Student: What is the target?

Tutor: It is the invasion associated locus B protein from Acetobacter, possibly just one domain of it. The site consists mostly of strands, with some adjoining loops.

Student: Here is the target sequence: MAVGVGPALAATGKPAAPATSQPQASPTTLTGTSGPWNYRCVFPGANVTTSPVLCVMEQSLAMQDAQKKTVPLGAVIFARAQVDNKTPLSGRPWRLTVETPLGLSLKTQPRVAADKGAPLTLVWQSCVSTGCLASADLTDDQVKYLRHAKQGHIMADKLAGGVLTINFDLLGADDGLKALDGWISPGTSH

And the starting minibinder, two helices joined by a loop: MDDDELIDRILEALDKSLKEQAKKSKFKIYKANDDGKPVKLKPEELRKIIMNALKFILRQAFR

Tutor: All structures and binding effects here are model predictions, not experimental findings. Each round alters binder residues in the best design so far, and only improvements are kept.

Student: Round one is Ile49Asn/Leu54Trp, in the second helix. Ile49 rests on target Pro72, Gly74 and Thr130, and binder Leu54 on target Val56. Is the predicted grip firmer?

Tutor: No, far weaker, with no reliable pose. Asparagine may sacrifice nonpolar contact, or tryptophan may be too bulky.

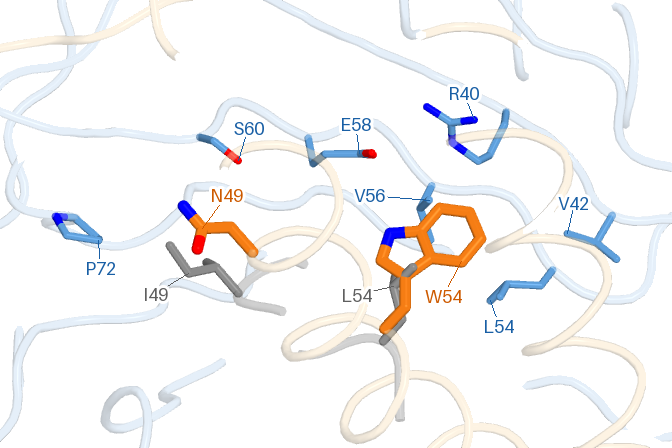
Ile49Asn/Leu54Trp near target Val56 and Pro72, with old side chains gray, new ones orange and target residues blue. In every panel, a dashed line is a polar contact in that particular model; only those that persist from model to model count as bonds in the text.

Student: Next is Leu18Met/Tyr30Phe. First-helix Leu18 touches target Arg40; in the loop, Tyr30 touches target Phe168 and pairs backbones with Ala62. Is the forecast beneficial, detrimental or neutral?

Tutor: Neutral. Met18 only grazes Arg40, while Phe30 keeps Phe168, adds Asp169 and loses the pairing. The tyrosine hydroxyl seems dispensable.

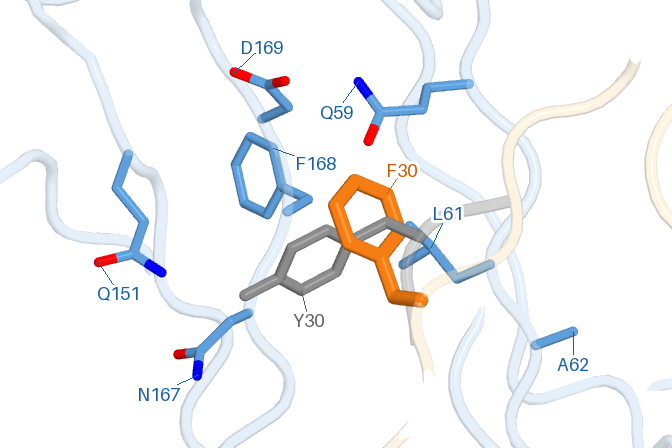
Tyr30Phe beside target Ala62, Phe168 and Asp169.

Student: In Ile50Arg/Phe56Tyr, Ile50 lies against target Glu58, and Phe56 against Gln125, Ser126 and Leu133. How would you classify the computed effect on affinity?

Tutor: Detrimental, and the pose becomes uncertain. Arginine might be expected to suit glutamate, but its charge, or tyrosine's hydroxyl, may be costly to bury.

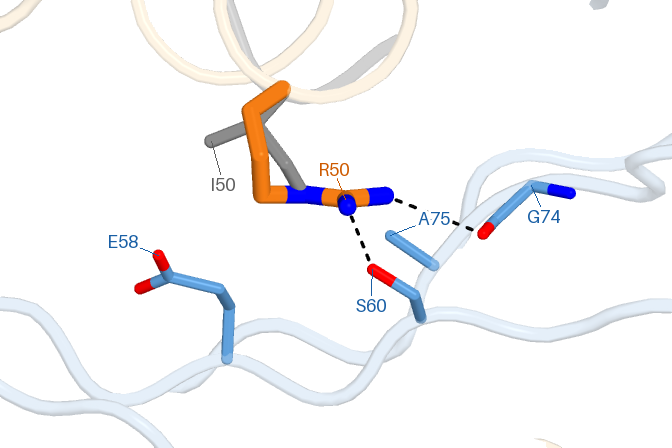
Ile50Arg near target Glu58 and Ser60.

Student: With Lys48His/Phe62Ile, Lys48 brushes target Thr130 and Phe62 has no consistent partner. Would you expect poorer binding?

Tutor: No, about the same. His48 settles against Thr130 and Ile62 reaches target Val83, probably too peripheral to matter.

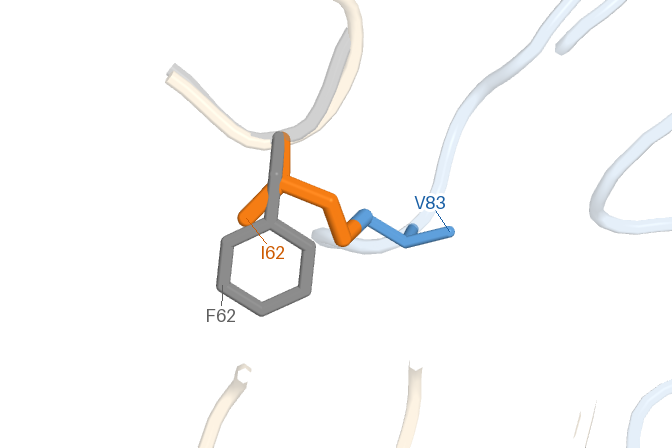
Phe62Ile beside target Val83.

Student: Consider Lys31Leu/Asn52Arg. Loop residue Lys31 grazes target Ala62; Asn52 touches Val128 and hydrogen-bonds to Thr130. Is the modelled hold tighter?

Tutor: No, looser, without a trustworthy pose. Long arginine may not reproduce asparagine's short-range bond, though this pair cannot establish that.

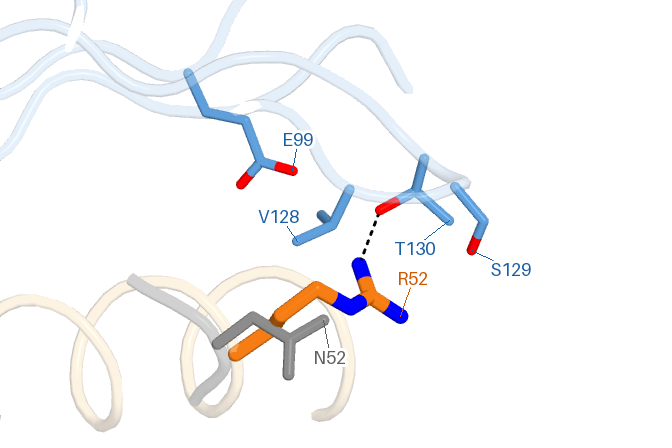
Asn52Arg near target Val128 and Thr130.

Student: What label do the predictions give Arg9Trp/Gln60Ser? Arg9 hardly reaches target Pro27, and Gln60 hydrogen-bonds to Gln125.

Tutor: Neutral. Trp9 bonds to the backbone of target Ala25 and covers Ser26, Pro27 and Pro44, while Ser60 loses its bond. Gain and loss may cancel.

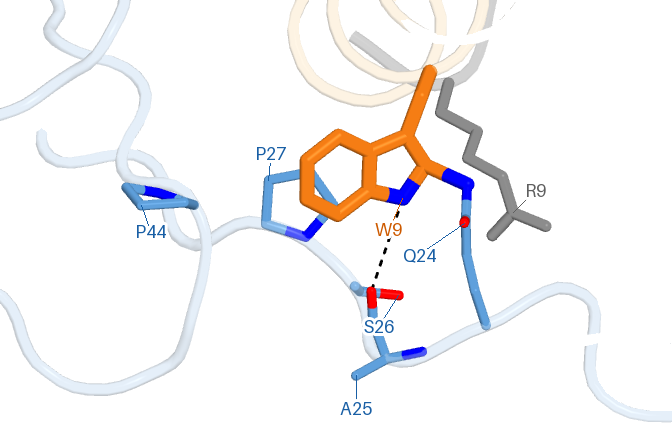
Arg9Trp beside target Ala25, Ser26, Pro27 and Pro44.

Student: Now Leu14Glu/Ile50Lys. Leu14 nestles among target Arg40, Val42 and Leu54; Ile50 meets Glu58. Does predicted affinity rise, fall or hold?

Tutor: It falls sharply, and no convincing pose emerges. Both changes put charge where hydrocarbon sat, and opposite charges nearby apparently cannot compensate.

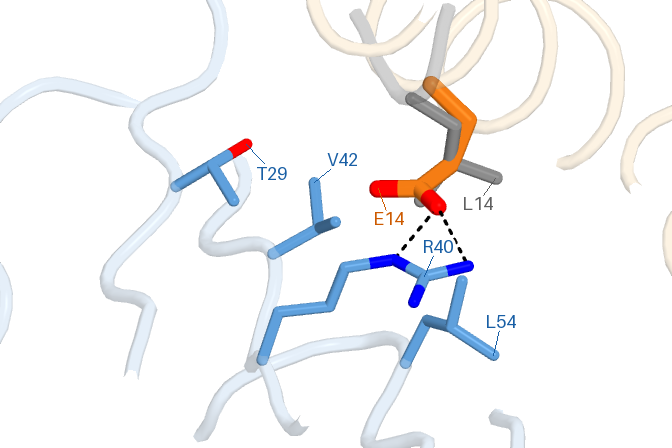
Leu14Glu among target Arg40, Val42 and Leu54.

Student: In Ala13Pro/Ser17Thr, Ala13 touches target Pro27, while Ser17 touches Thr29 and hydrogen-bonds to Arg40. Would the modelled variant bind less well?

Tutor: Yes, less well. Pro13 only skims Pro27, and Thr17 meets target Thr31 without the Arg40 bond. Proline may also distort the first helix.

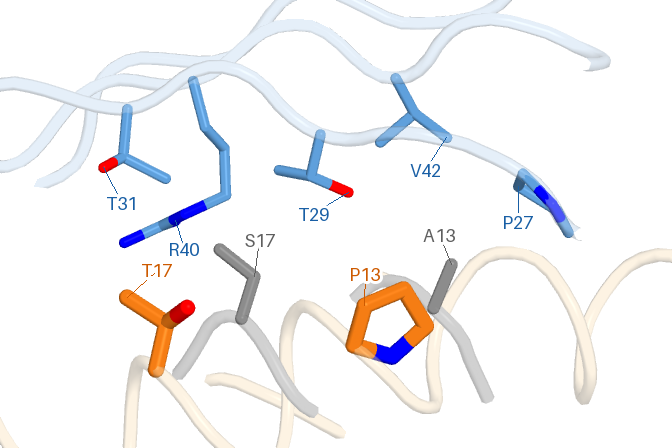
Ala13Pro/Ser17Thr near target Pro27, Thr29, Thr31 and Arg40.

Student: I'm curious about Leu18Tyr/Ala53Tyr. Leu18 leans on target Arg40, and Ala53 lightly contacts Ile77, Glu99 and Leu133. Is binding predicted to be firmer?

Tutor: No, less firm. Tyr18 hydrogen-bonds to target Glu58 and Tyr53 to Thr97, but binder Ile57 loses target Ile77 and Ala79, and Ile49 loses Gly74. The added bulk probably displaces existing packing.

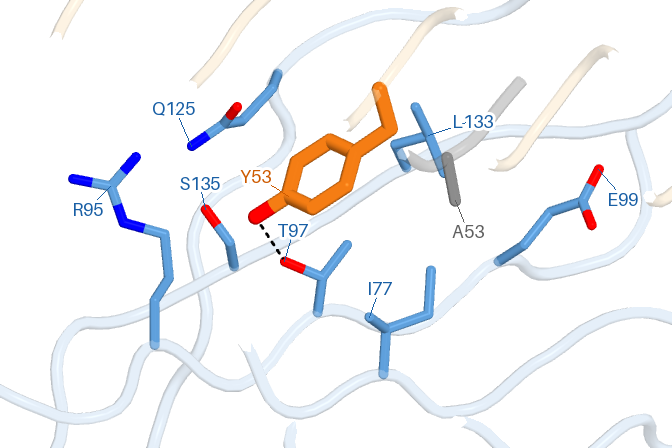
Ala53Tyr among target Ile77, Thr97, Glu99 and Leu133.

Student: Choose a predicted label for Lys31Leu/Ala61Gln. Lys31 grazes target Ala62, and Ala61 touches Ala81.

Tutor: Neutral, although Leu31 meets target Met63 and Gln64, and Gln61 bonds to Ala81's backbone. Since Lys31Leu is tolerated here, Asn52Arg probably caused the earlier loss.

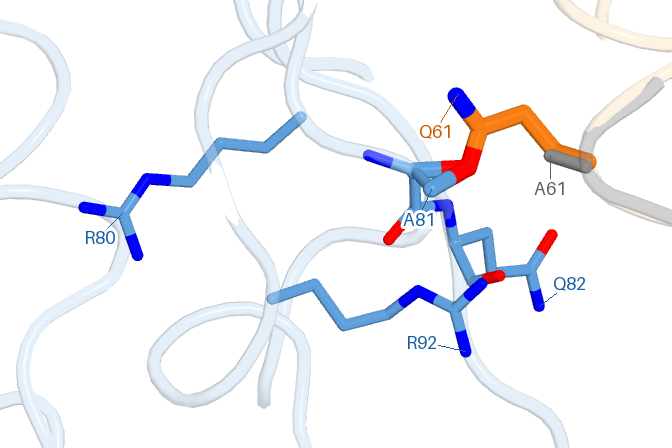
Ala61Gln beside target Ala81.

Student: How is Phe56Tyr/Leu58Phe computed to affect affinity? Phe56 contacts target Gln125, Ser126 and Leu133, and Leu58 contacts target Leu54.

Tutor: Detrimentally, leaving the pose unresolved. Both variants with Tyr56 lose ground, which casts suspicion on its hydroxyl, but neither isolates it.

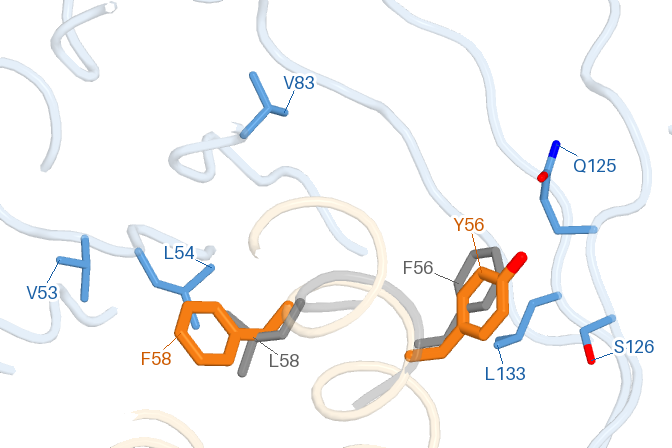
Phe56Tyr/Leu58Phe near target Leu54, Gln125, Ser126 and Leu133.

Student: Take Lys26Leu/Tyr30Asn, both in the loop. Lys26 has no stable partner; Tyr30 contacts target Phe168 and Ala62's backbone. Should we expect weaker binding?

Tutor: No, stronger, so this becomes the best design so far. Leu26 brushes target Asn38. Asn30 hydrogen-bonds to Gln59, touches Leu61 and pairs backbones with both Ser60 and Ala62. The smaller side chain may let the loop lie closer along that strand, though either change could contribute.

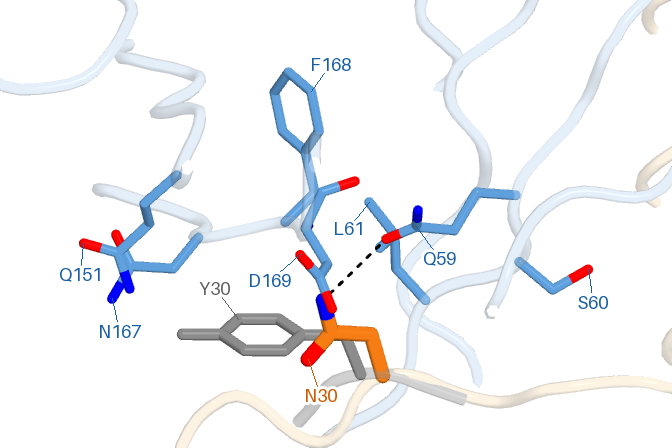
Tyr30Asn near target Gln59, Ser60, Leu61 and Phe168.

Student: In Ile10Ser/Gln21Arg, Ile10 covers target Val42 and Val53, and Gln21 hydrogen-bonds to Asn38 and Arg40. Does the predicted hold strengthen?

Tutor: No, it weakens. Ser10 scarcely reaches the valines. Arg21 gains a salt bridge with target Glu58 but sits close to the like-charged Arg40. Lost packing and repulsion could both matter.

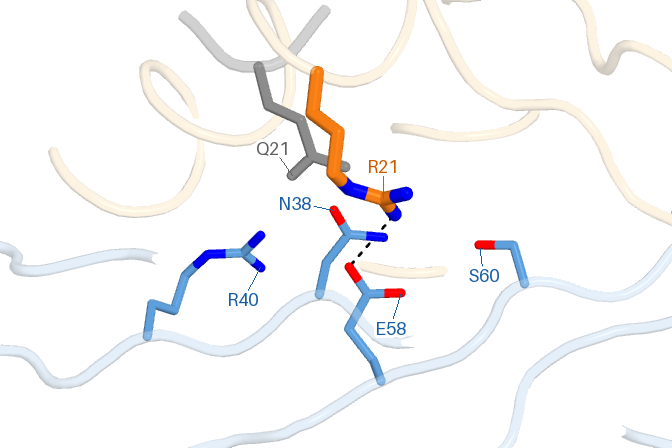
Gln21Arg near target Asn38, Arg40 and Glu58.

Student: Which label do you expect for Ile10Val/Leu14Pro? Ile10 covers those same valines, and Leu14 meets target Arg40, Val42 and Leu54.

Tutor: Strongly detrimental, with no dependable pose. Both changes trim nonpolar surface, and proline, lacking a backbone amide hydrogen, likely disrupts the helix.

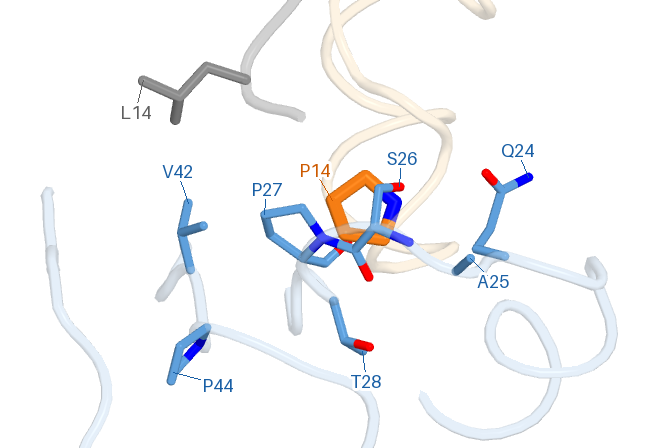
Leu14Pro, laid onto the earlier design's pose, near target Pro27 and Val42.

Student: Classify the predicted effect of Gln21Asp/Leu54Phe. Gln21 bonds to target Asn38 and Arg40, and binder Leu54 touches Val56.

Tutor: Enhancing, and both changes are kept. Asp21 forms a salt bridge with Arg40, while Phe54 spans target Val56 and Ile77. Binder Leu26 also gains a backbone bond with Asn38. Matching charge and fuller nonpolar packing plausibly help, in unknown proportions.

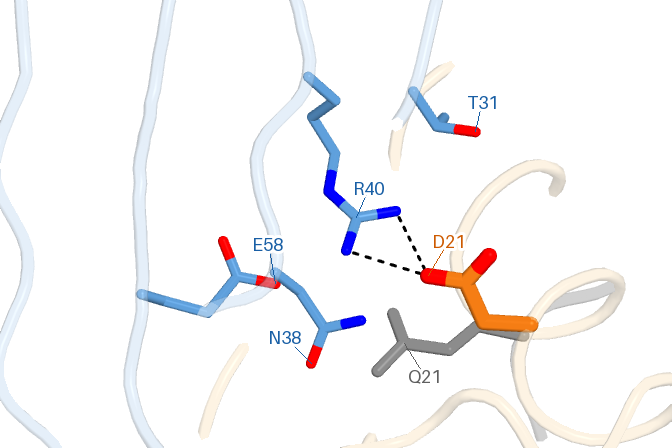
Gln21Asp beside target Asn38 and Arg40.

Student: Then Ala32Thr/Gln60Glu. Ala32 pairs backbones with target Ala62, and Gln60 now hydrogen-bonds to Arg95 and Ser135. Would this be predicted to bind less well?

Tutor: No, better, so it carries forward. Thr32 keeps the pairing, adds another bond to Ala62's backbone and touches Leu61; neighboring Asn33 engages target Met63 and Gln64. Glu60 retains Ser135 and forms a salt bridge with Arg95. A better-anchored loop, the charge pair or both may be responsible.

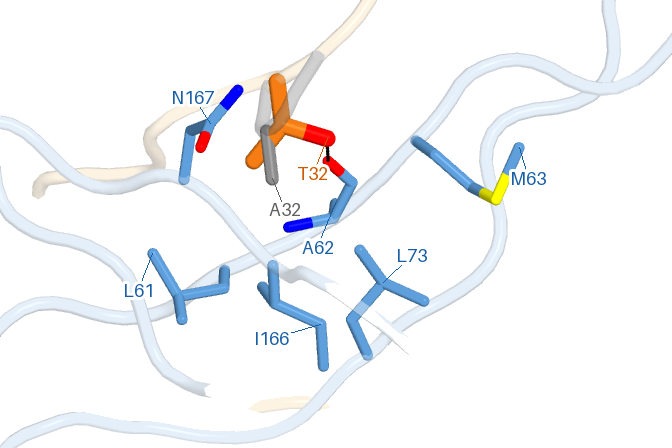
Ala32Thr beside target Leu61, Ala62 and Met63.

Student: What about Ile49Phe/Ala53Asp? Ile49 contacts target Pro72, Gly74, Glu99 and Thr130, while Ala53 skims Ile77, Glu99 and Leu133. Is the modelled binding firmer?

Tutor: No, less firm. Phe49 keeps the same partners, but Asp53 brings negative charge near Glu99, a likely repulsion. Binder Thr32 loses its extra bond, and Asn33 also loses contacts.

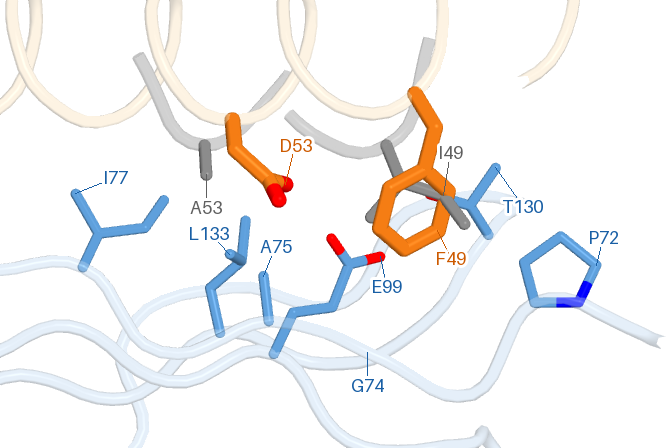
Ile49Phe/Ala53Asp near target Pro72, Ile77, Glu99 and Thr130.

Student: Which design comes out best overall?

Tutor: The one carrying Lys26Leu/Tyr30Asn, Gln21Asp/Leu54Phe and Ala32Thr/Gln60Glu. It is predicted to bind far better than the start, with a confidently modelled interface.

Its sequence is: MDDDELIDRILEALDKSLKEDAKKSLFKINKTNDDGKPVKLKPEELRKIIMNAFKFILREAFR

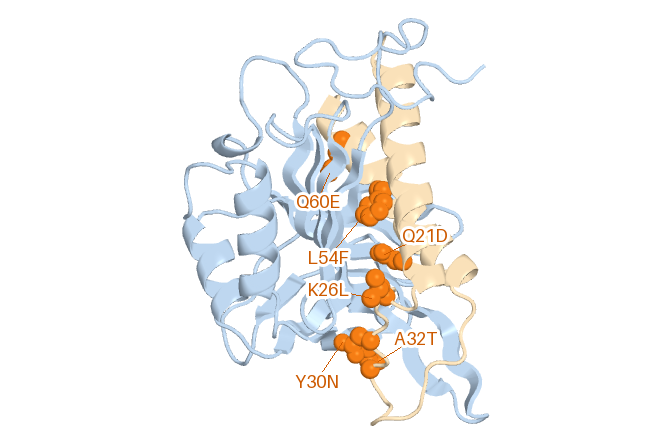
The final complex, with target pale blue, binder pale orange and side chains that differ from the start as orange spheres.

Student: So what does this target want from a binder?

Tutor: Changes came in pairs, so individual roles are inferred. The predictions favor nonpolar side chains on both helices: Ile10 and Leu14 over target Val42, Ile49 by Pro72, Ile50 against Glu58, Phe54 and Ile57 around Ile77, and Phe56 on Leu133.

They also favor acidic residues at binder 21 and 60, facing target Arg40 and Arg95, and short hydrogen-bonding side chains at 17 and 52. In the loop, compact polar residues at 30 and 32 suit backbone pairing with target Ser60 and Ala62.

They disfavor proline in the first helix, charge at binder 14 or 50, like charges beside target Arg40 or Glu99, bulk at binder 53, and possibly tyrosine at 56. Extra contacts at the edges bring no evident gain on their own.